# Tuning a nanobody against a Cellulomonas EIIB subunit

A loop tryptophan, with arginines close by on either side, is the most distinctive residue of this site on the PTS transporter subunit EIIB from an unclassified Cellulomonas. Every structure here is a computed model, and every binding outcome is a prediction drawn from those models, not a measurement.

Target sequence: MTEVDAARVADALLAAVGGVGNIALLTRCWARLRFELVNPDAVDRDAVSAVPEVVLGVHQHGQFQVVLRAGLLETFAALENLLLQPRPAQDRRDEDAPYER

Starting nanobody: QVQLQESGGGLVQAGGSLRLSCAASGQTSGIDTMGWFRQAPGKEREFVALIIWDSGSAYYADSVQGRFTISRDNAETTVYLQMNSLKPEDTAVYYCAADVPNPDNPRLFYDYWGQGTQVTVSS

Co-folded model of the target and the binder:
């Protein structure tokens, strides 16, 4: 999976799970992205299934989990980058250091 | 700690069948899922199949759906991949994987991988 493909998949998944504000925690394992969501009902299951790289999405262990055909690490990194980007004034960050937008 | 030992790879003609096995040993009582990835030369590692240990629910990549079957043996903590109607495109190193929830923080998981077994499908 290229960096361009990983960014596209991450953008699509981010929107499909209800946006950055709906993600309380993002983790991963050997096959699965694991989203702990503020509102699990905000997941757009049709949008998730429309992403060609997605094999399946399932609610399990209090998480919404997504299996990818390939490029899990690249997609996870792209999602992490999107979660770290500055948001409007309601966004709170742990990081003290300056960052670029 | 979980150790995974794969077996059953080999050379087979297109249209043939192989059965892969992956035996888990060690602290296996907490395994959440097991499954298979594969990697062909010059390609990225890709998902093949997984089974959710509790329910036995199985899920497959579209490219293998209907040809491959993942199953489990709870007593021996072993997962199998029955591969039928094999194609040259299925040629790859097949890796077994498992995850186990961290007992202190079950939102986090430990991942374990086998060393891989070669499957070669000739035309």
């Amino acid at each position: 999976m290229t960096e361009v493909d990983a960014a596209r998949v991450a953008d699509a998944l981010l929107a499909a799970v209800g946006g950055v504000g709906n993600i309380a925690l993002l983790t991963r394992c050997w096959a699965r992205l694991r989203f702990e969501l503020v509102n699990p009902d905000a997941v757009d299951r049709d949008a998730v299934s429309a992403v060609p790289e997605v094999v399946l999405g399932v609610h399990q262990h209090g998480q919404f989990q997504v299996v990818l055909r390939a490029g899990l690490l690249e997609t996870f990194a792209a999602l992490e980058n999107l979660l770290l980007q500055p948001r409007p004034a309601q966004d709170r960050r742990d990081e003290d250091a300056p960052y670029e937008r | 700690q979980v150790q995974l030992q794969e077996s059953g790879g080999g050379l087979v003609q297109a249209g043939g069948s192989l059965r892969l096995s992956c035996a888990a040993s060690g602290q296996t009582s907490g395994i959440d899922t097991m499954g298979w990835f594969r990697q062909a030369p010059g390609k990225e590692r890709e998902f093949v199949a997984l089974i959710i240990w509790d329910s036995g629910s199985a899920y497959y990549a579209d490219s293998v759906q209907g040809r491959f079957t993942i199953s489990r043996d709870n007593a021996e903590t072993t997962v199998y991949l029955q591969m039928n109607s094999l194609k040259p495109e299925d040629t790859a190193v097949y890796y077994c994987a498992a995850d186990v929830p961290n007992p202190d923080n079950p939102r986090l998981f430990y991942d374990y991988w086998g060393q891989g077994t070669q499957v070669t499908v000739s035309s």

Numbering runs sequentially along each chain, without an antibody scheme. At the start, the target's Trp30 lies against binder residues Phe37, Leu50, Ala97, Asp99, Asp111 and Trp113. Around it, binder Asp32, Asp99 and Asp111 form salt bridges to the target's cluster of Arg28, Arg32 and Arg34. Each variant is built on the best design so far, the incumbent, and compared with it.

## 1. Position 33

Serine in place of Thr33 in CDR1 is predicted to strengthen binding, and the variant becomes the incumbent. Threonine hydrogen-bonds to target Arg32, while serine bonds to both Arg32 and Trp30. The tryptophan also loses its hydrogen bond to binder Asp99 and gains contact with binder Phe47, so removing a methyl group may let the ring settle differently.

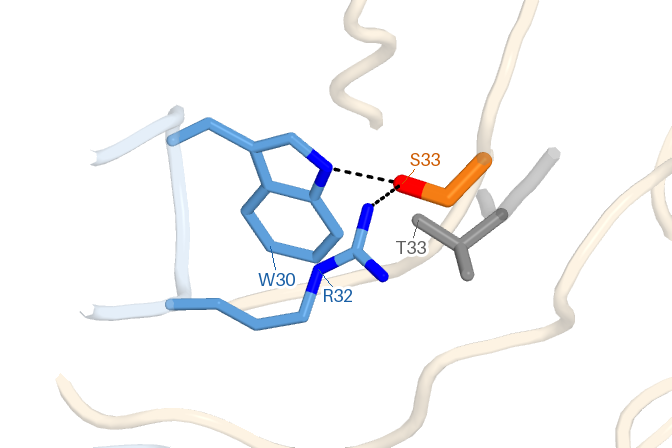
Serine (new, orange) in place of Thr33 (old, gray), with target Trp30 and Arg32 in blue. Dashes in these pictures mark polar contacts in a single prediction; some don't hold up in repeat predictions, and the text doesn't count them.

## 2. Position 50

With asparagine in place of Leu50 in CDR2, computed binding drops sharply, so leucine stays. Leucine rests against target Trp30 and Arg32. Asparagine reaches only Trp30, which also loses contact with binder Phe47. A polar amide is probably a poor substitute for hydrophobic surface beside the indole ring.

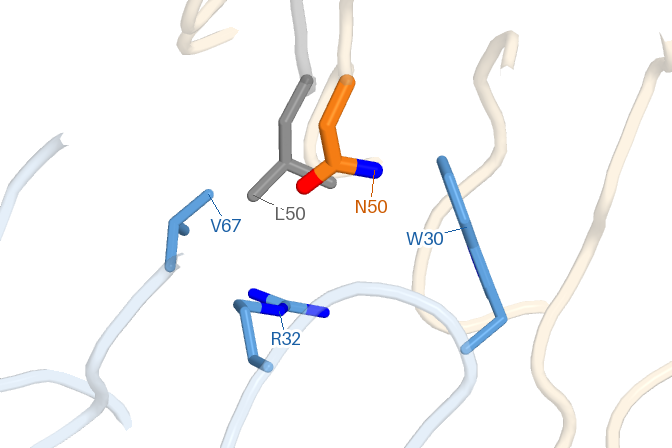
Asparagine in place of Leu50, near target Trp30, Arg32 and Val67.

## 3. Positions 32, 97, 98 and 109

This variant puts asparagine in place of Asp32 in CDR1 and, in CDR3, threonine in place of Ala97, tryptophan in place of Ala98 and leucine in place of Phe109. It is predicted to bind far worse and is dropped.

In the incumbent, Asp32 pairs with target Arg32 and Arg34, Phe109 leans on Arg34, and Ala97 contacts target Trp30, which Ala98 only grazes. The variant has no reliable modelled pose, so its contacts are unknown, and no single substitution can be blamed.

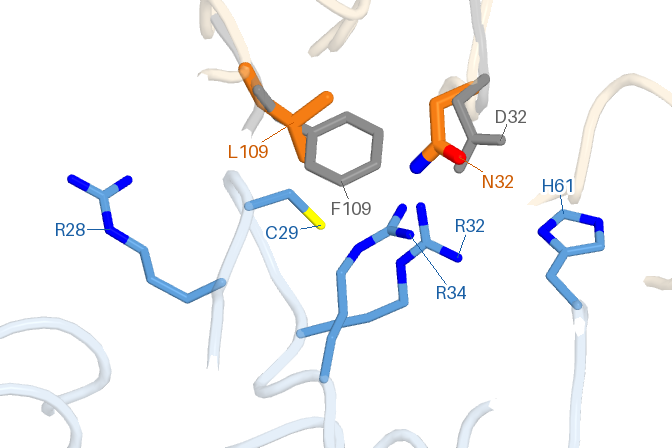
Asparagine in place of Asp32 and leucine in place of Phe109, overlaid on the earlier pose near target Arg32 and Arg34.

## 4. Position 109

Alanine in place of Phe109 is predicted to weaken binding greatly and is not kept. It removes the ring that lies against target Arg34, and the nanobody can no longer be placed with confidence. In this incumbent, that packing may help hold CDR3 in position.

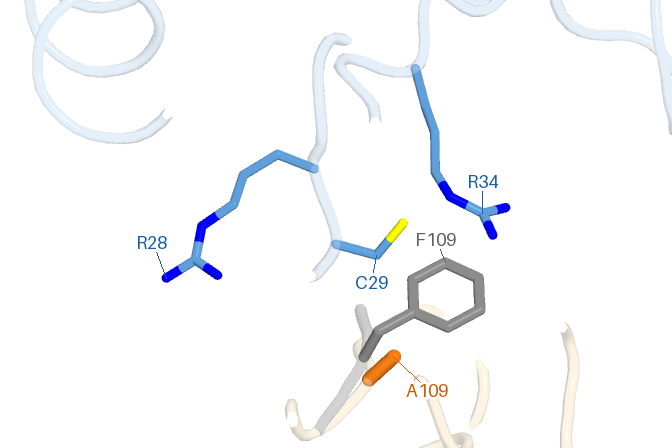
Alanine in place of Phe109, overlaid on the earlier pose near target Arg28, Cys29 and Arg34.

## 5. Position 32

Asparagine in place of Asp32, now alone, sends computed binding far down, and the incumbent stands. Asparagine has nearly the same shape but lacks the charge for salt bridges to target Arg32 and Arg34. No dependable pose emerges, but the missing charge is the likely cause.

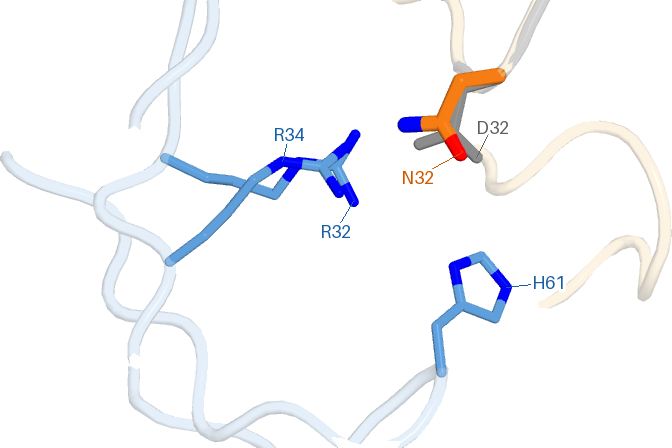
Asparagine in place of Asp32, overlaid on the earlier pose near target Arg32, Arg34 and His61.

## 6. Position 99

The variant with glutamate in place of Asp99 in CDR3 is predicted to bind much worse and is set aside. Aspartate fits against target Cys29 and Trp30 while pairing with Arg32 and Arg34; the glutamate complex is too uncertain to read. Since the charge is unchanged, the extra methylene probably crowds the site or misplaces the carboxylate.

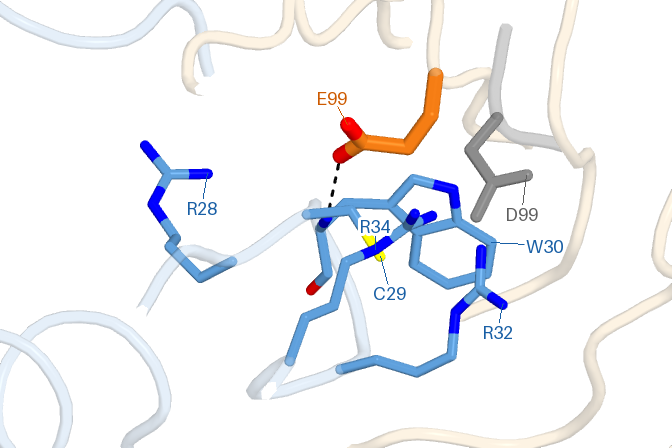
Glutamate in place of Asp99, among target Cys29, Trp30, Arg32 and Arg34.

## 7. Position 54

Glycine in place of Asp54 in CDR2 leaves predicted binding about level, so aspartate remains. It only brushes target His61, and glycine makes no lasting contact, which suggests there is little to lose here in this design.

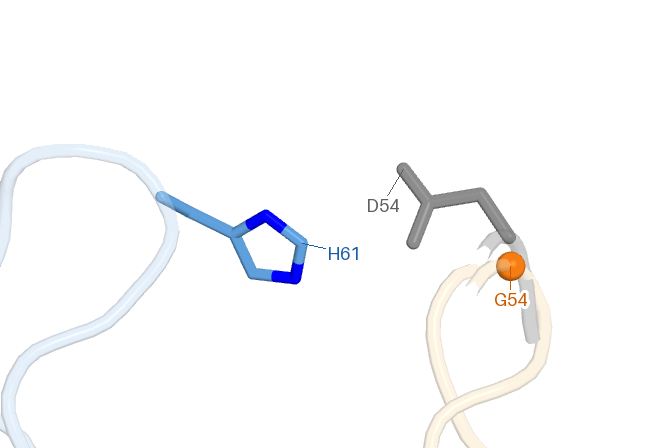
Glycine in place of Asp54, near target His61.

## 8. Positions 33, 50, 52 and 57

Threonine in place of Ser33 comes with three CDR2 substitutions: tyrosine in place of Leu50, valine in place of Ile52 and arginine in place of Ser57. Computed binding goes up, and all four are carried forward.

Tyrosine keeps leucine's contacts with target Trp30 and Arg32 and extends to Val67. Threonine retains the hydrogen bond to Trp30 but not to Arg32, valine scarcely reaches target Gln60 where isoleucine packs against it, and position 57 has no steady contact either way. Binder Asp99 also loses its salt bridge to target Arg34. The broader aromatic surface at 50 could explain the gain, but it is not tested alone.

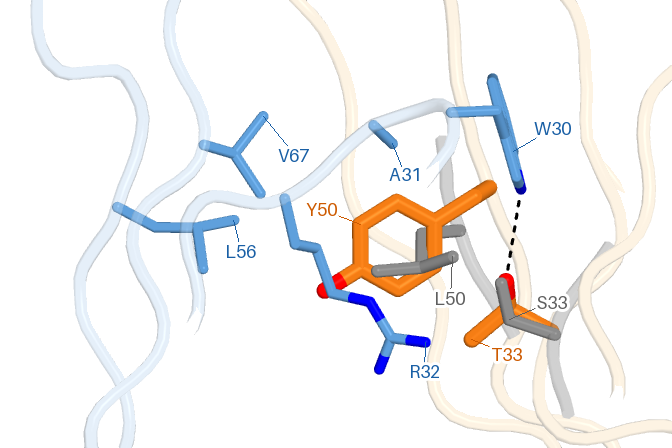
Tyrosine in place of Leu50 and threonine in place of Ser33, with target Trp30, Arg32 and Val67.

## 9. Positions 50, 59, 98 and 108

Lysine in place of Tyr50, leucine in place of Tyr59, proline in place of Ala98 and phenylalanine in place of Leu108 are together predicted to weaken binding severely. None is kept.

The incumbent's CDR2 tyrosines cover target Trp30, Arg32, Val67 and Leu56, whereas Ala98 and Leu108 in CDR3 merely skim target Trp30 and Thr27, respectively. Without a trustworthy pose, the explanations are guesses: lysine may be repelled by Arg32, or proline may distort CDR3.

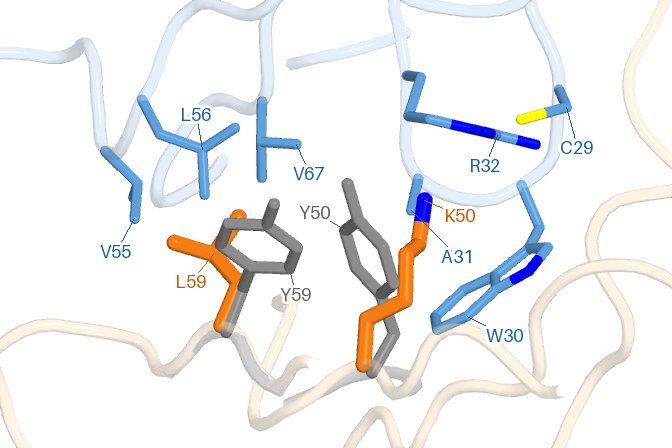
Lysine in place of Tyr50 and leucine in place of Tyr59, overlaid on the earlier pose near target Trp30, Arg32 and Leu56.

## 10. Positions 32, 33, 50 and 99

With glutamate in place of Asp32, aspartate in place of Thr33, leucine in place of Tyr50 and isoleucine in place of Asp99, computed binding falls steeply. The incumbent stays.

Each replaced residue contacts target Trp30, Arg32 or both, and the variant has no credible pose. Isoleucine cannot reproduce Asp99's salt bridge to Arg32, though its share of the loss cannot be separated out.

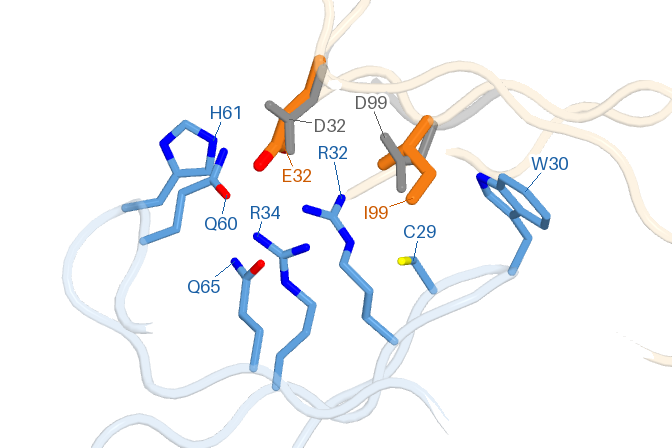
Glutamate in place of Asp32 and isoleucine in place of Asp99, overlaid on the earlier pose near target Trp30, Arg32 and His61.

## 11. Positions 33, 50, 98 and 107

This variant carries tyrosine in place of Thr33, valine in place of Tyr50, isoleucine in place of Ala98 and methionine in place of Arg107. It is predicted to bind far worse and is discarded.

Arg107 in CDR3 lies against target Leu25 and forms a salt bridge with Glu36, which neutral methionine cannot do. The other substitutions redistribute bulk around target Trp30. Either effect could matter, and the modelled complex is too doubtful to tell.

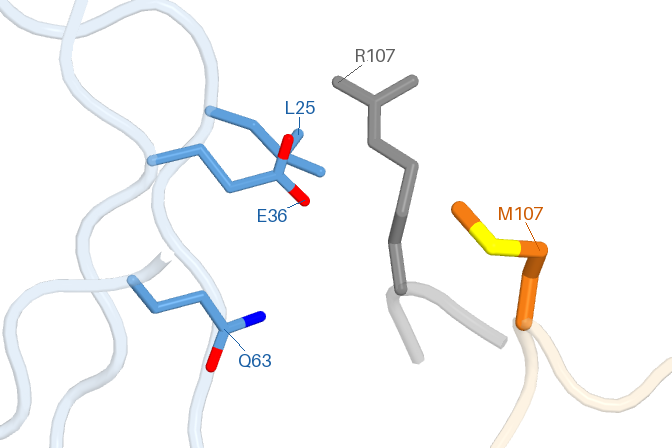
Methionine in place of Arg107, overlaid on the earlier pose near target Leu25, Glu36 and Gln63.

## 12. Position 108

Alanine in place of Leu108 makes little difference to computed binding, and leucine is retained. Its glancing contact with target Thr27 disappears, apparently at little cost.

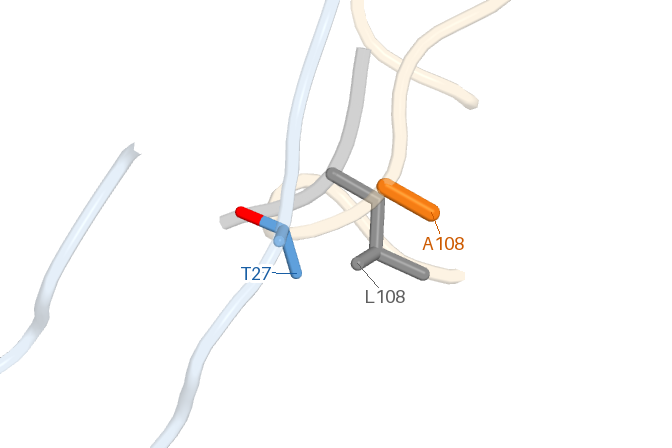
Alanine in place of Leu108, near target Thr27.

## 13. Positions 109 and 110

Tyrosine in place of Phe109 and aspartate in place of Tyr110 are predicted to strengthen binding, giving a new incumbent. Tyr109 stays against target Arg34 and adds a hydrogen bond to it, while giving up phenylalanine's contact with target Cys29. Binder Val52 now packs against target Gln60, and binder Arg107 loses its packing with target Glu36 but keeps the salt bridge.

Position 110 has no steady target contact before or after. The new hydrogen bond may help, but so may an extra negative charge facing an arginine-rich site.

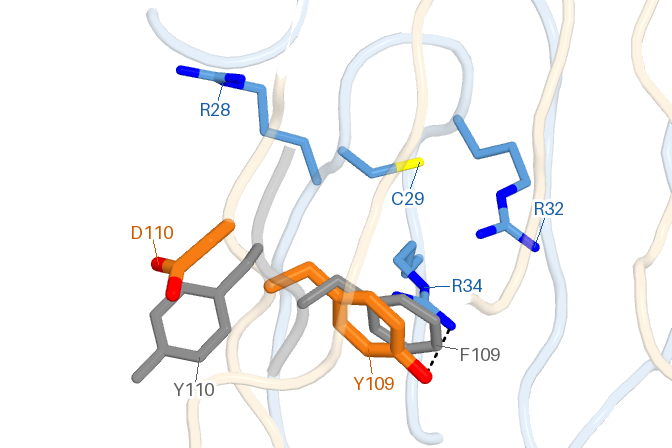
Tyrosine in place of Phe109 and aspartate in place of Tyr110, with target Arg28, Cys29, Arg32 and Arg34.

## 14. Position 111

Phenylalanine in place of Asp111 in CDR3 brings computed binding down heavily and is rejected. The ring still touches target Cys29 and Trp30, but the salt bridge to target Arg28 and the hydrogen bond to Trp30's backbone are gone. Binder Val52 also leaves target Gln60. Packing alone seems unable to replace the carboxylate's polar interactions.

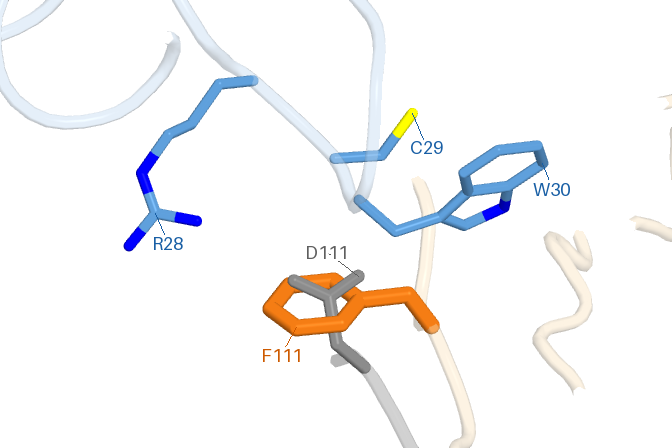
Phenylalanine in place of Asp111, beside target Arg28, Cys29 and Trp30.

## 15. Position 99

Serine in place of Asp99 is predicted to weaken binding greatly, so aspartate stays. Serine keeps contact with target Cys29 but loses both Trp30 and the salt bridge to Arg32. Binder Tyr109 gains contact with Cys29, while binder Phe47 comes away from target Trp30 and Ala31, and binder Val52 from target Gln60. Together with the glutamate result, this suggests that position 99 needs both aspartate's charge and its length.

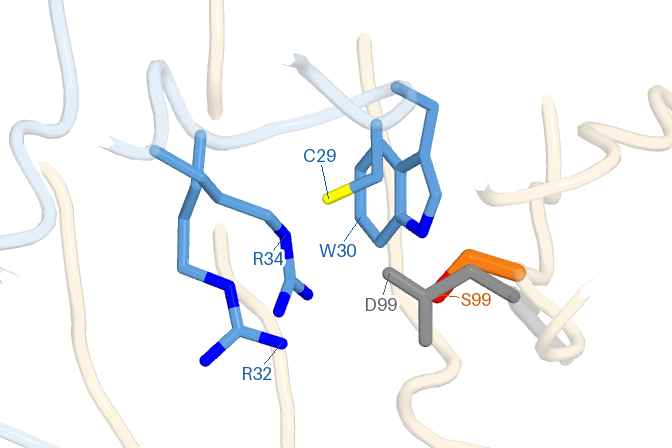
Serine in place of Asp99, among target Cys29, Trp30, Arg32 and Arg34.

## 16. Positions 50, 98, 107 and 109

With lysine in place of Tyr50, glycine in place of Ala98, threonine in place of Arg107 and tryptophan in place of Tyr109, the nanobody is predicted to bind much worse. The incumbent is unchanged.

The substitutions remove the ring beside target Trp30, the charge paired with target Glu36 and the tyrosine bonded to target Arg34, and glycine may loosen CDR3. No reliable pose shows which matters most.

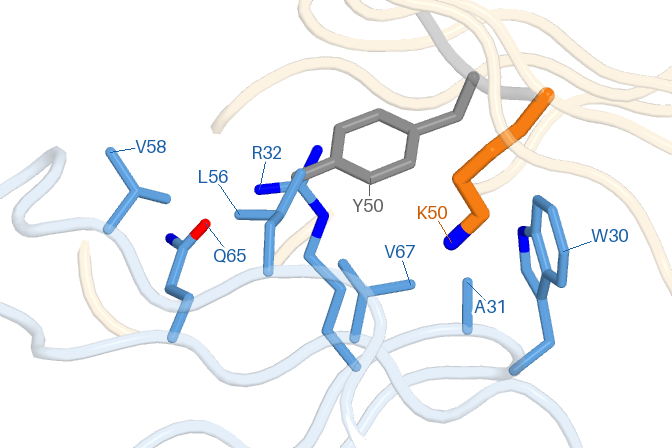
Lysine in place of Tyr50, near target Trp30, Arg32 and Val67.

## 17. Positions 50, 59, 108 and 109

Valine in place of both Tyr50 and Tyr59, glycine in place of Leu108 and alanine in place of Tyr109 lower computed binding sharply and are not adopted. All four shrink side chains that touch the target: Tyr50 at Trp30, Arg32 and Val67, Tyr59 at Leu56 and Val58, Leu108 at Thr27, and Tyr109 at Arg34. The pose is unresolved, but the combined loss of packing is a plausible cause.

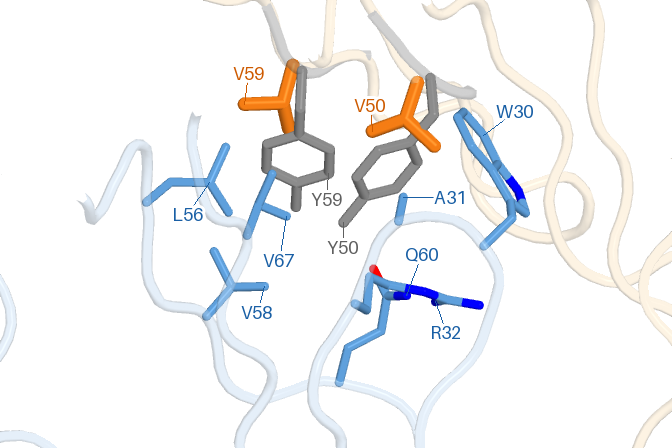
Valine in place of Tyr50 and Tyr59, overlaid on the earlier pose near target Trp30, Leu56, Val58 and Val67.

## 18. Position 109

Alanine in place of Tyr109, by itself, is predicted to strengthen binding and joins the incumbent. It gives up tyrosine's packing and hydrogen bond with target Arg34 and sits against target Cys29. The backbone of binder Arg107 now hydrogen-bonds to Arg34, and binder Asp54 bonds to target His61.

The smaller side chain may let the CDR3 backbone engage Arg34 directly. Yet alanine here is strongly disfavored in variant 4, which differs at binder positions 33, 50, 52, 57 and 110. Its value appears to depend on that background, and the contacts do not reveal which difference is responsible.

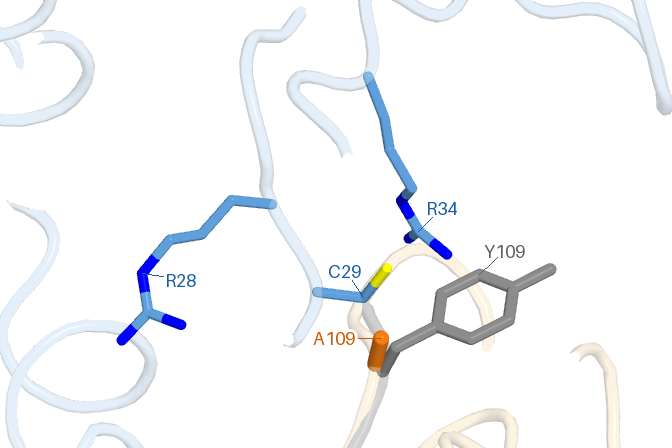
Alanine in place of Tyr109, with the old binder overlaid on the new pose near target Arg28, Cys29 and Arg34.

## 19. Positions 33 and 97

Aspartate in place of Thr33 and arginine in place of Ala97 are predicted to weaken binding drastically, and neither is kept. Thr33 hydrogen-bonds to target Trp30, and Ala97 sits against it. The variant cannot be positioned reliably, though new charges and a much longer side chain probably fit poorly around the indole.

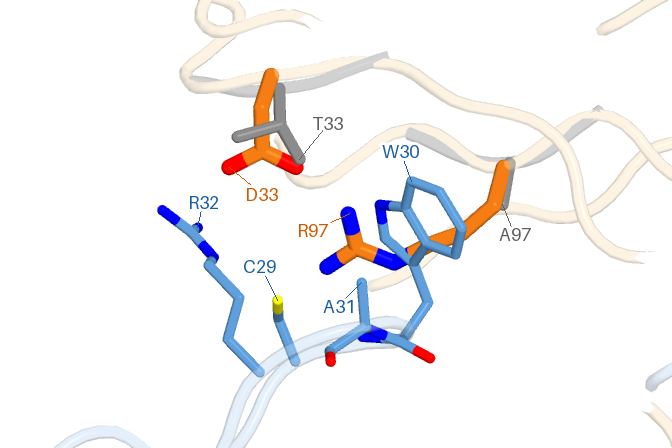
Aspartate in place of Thr33 and arginine in place of Ala97, overlaid on the earlier pose near target Trp30 and Arg32.

## What the target wants from a binder

The best design is variant 18: QVQLQESGGGLVQAGGSLRLSCAASGQTSGIDTMGWFRQAPGKEREFVAYIVWDSGRAYYADSVQGRFTISRDNAETTVYLQMNSLKPEDTAVYYCAADVPNPDNPRLADDYWGQGTQVTVSS

It differs from the start by Tyr50, Val52, Arg57, Ala109 and Asp110. It is predicted to bind far better, and its interface is modelled with confidence.

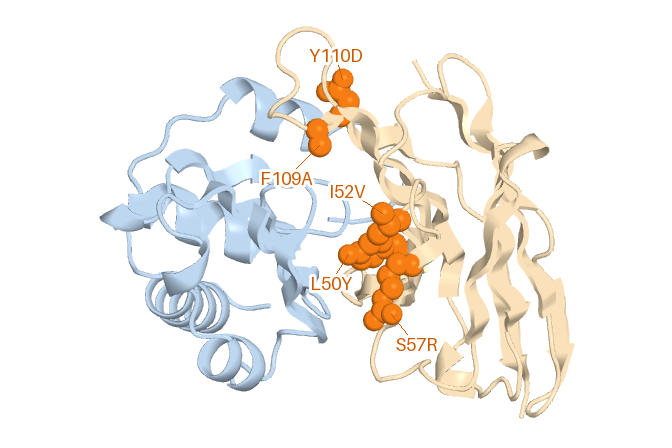
The final complex, with the target in pale blue, the binder in pale orange and side chains that differ from the start as orange spheres.

The predictions favor a binder that surrounds target Trp30 and meets the neighboring arginines with aspartates. Binder Asp32 and Asp99 pair with target Arg32, and binder Asp111 with target Arg28. Every single substitution tried at these three positions sharply lowers computed binding, even glutamate at 99.

Around Trp30, the favored binder has aromatic Phe37, Phe47 and Tyr50, a small hydroxyl side chain at 33 and a compact Ala97. Farther out, binder Tyr59 covers target Leu56 and Val58, and binder Arg107 pairs with target Glu36, although neither is tested alone. Binder positions 54 and 108 tolerate trimming where tried, while the preferred size at 109 depends on the rest of the sequence.

The predictions argue against neutralizing the three key aspartates, lengthening Asp99 or putting a small polar residue at 50. Less directly, they also disfavor added bulk or charge at binder positions 33 and 97, beside the tryptophan.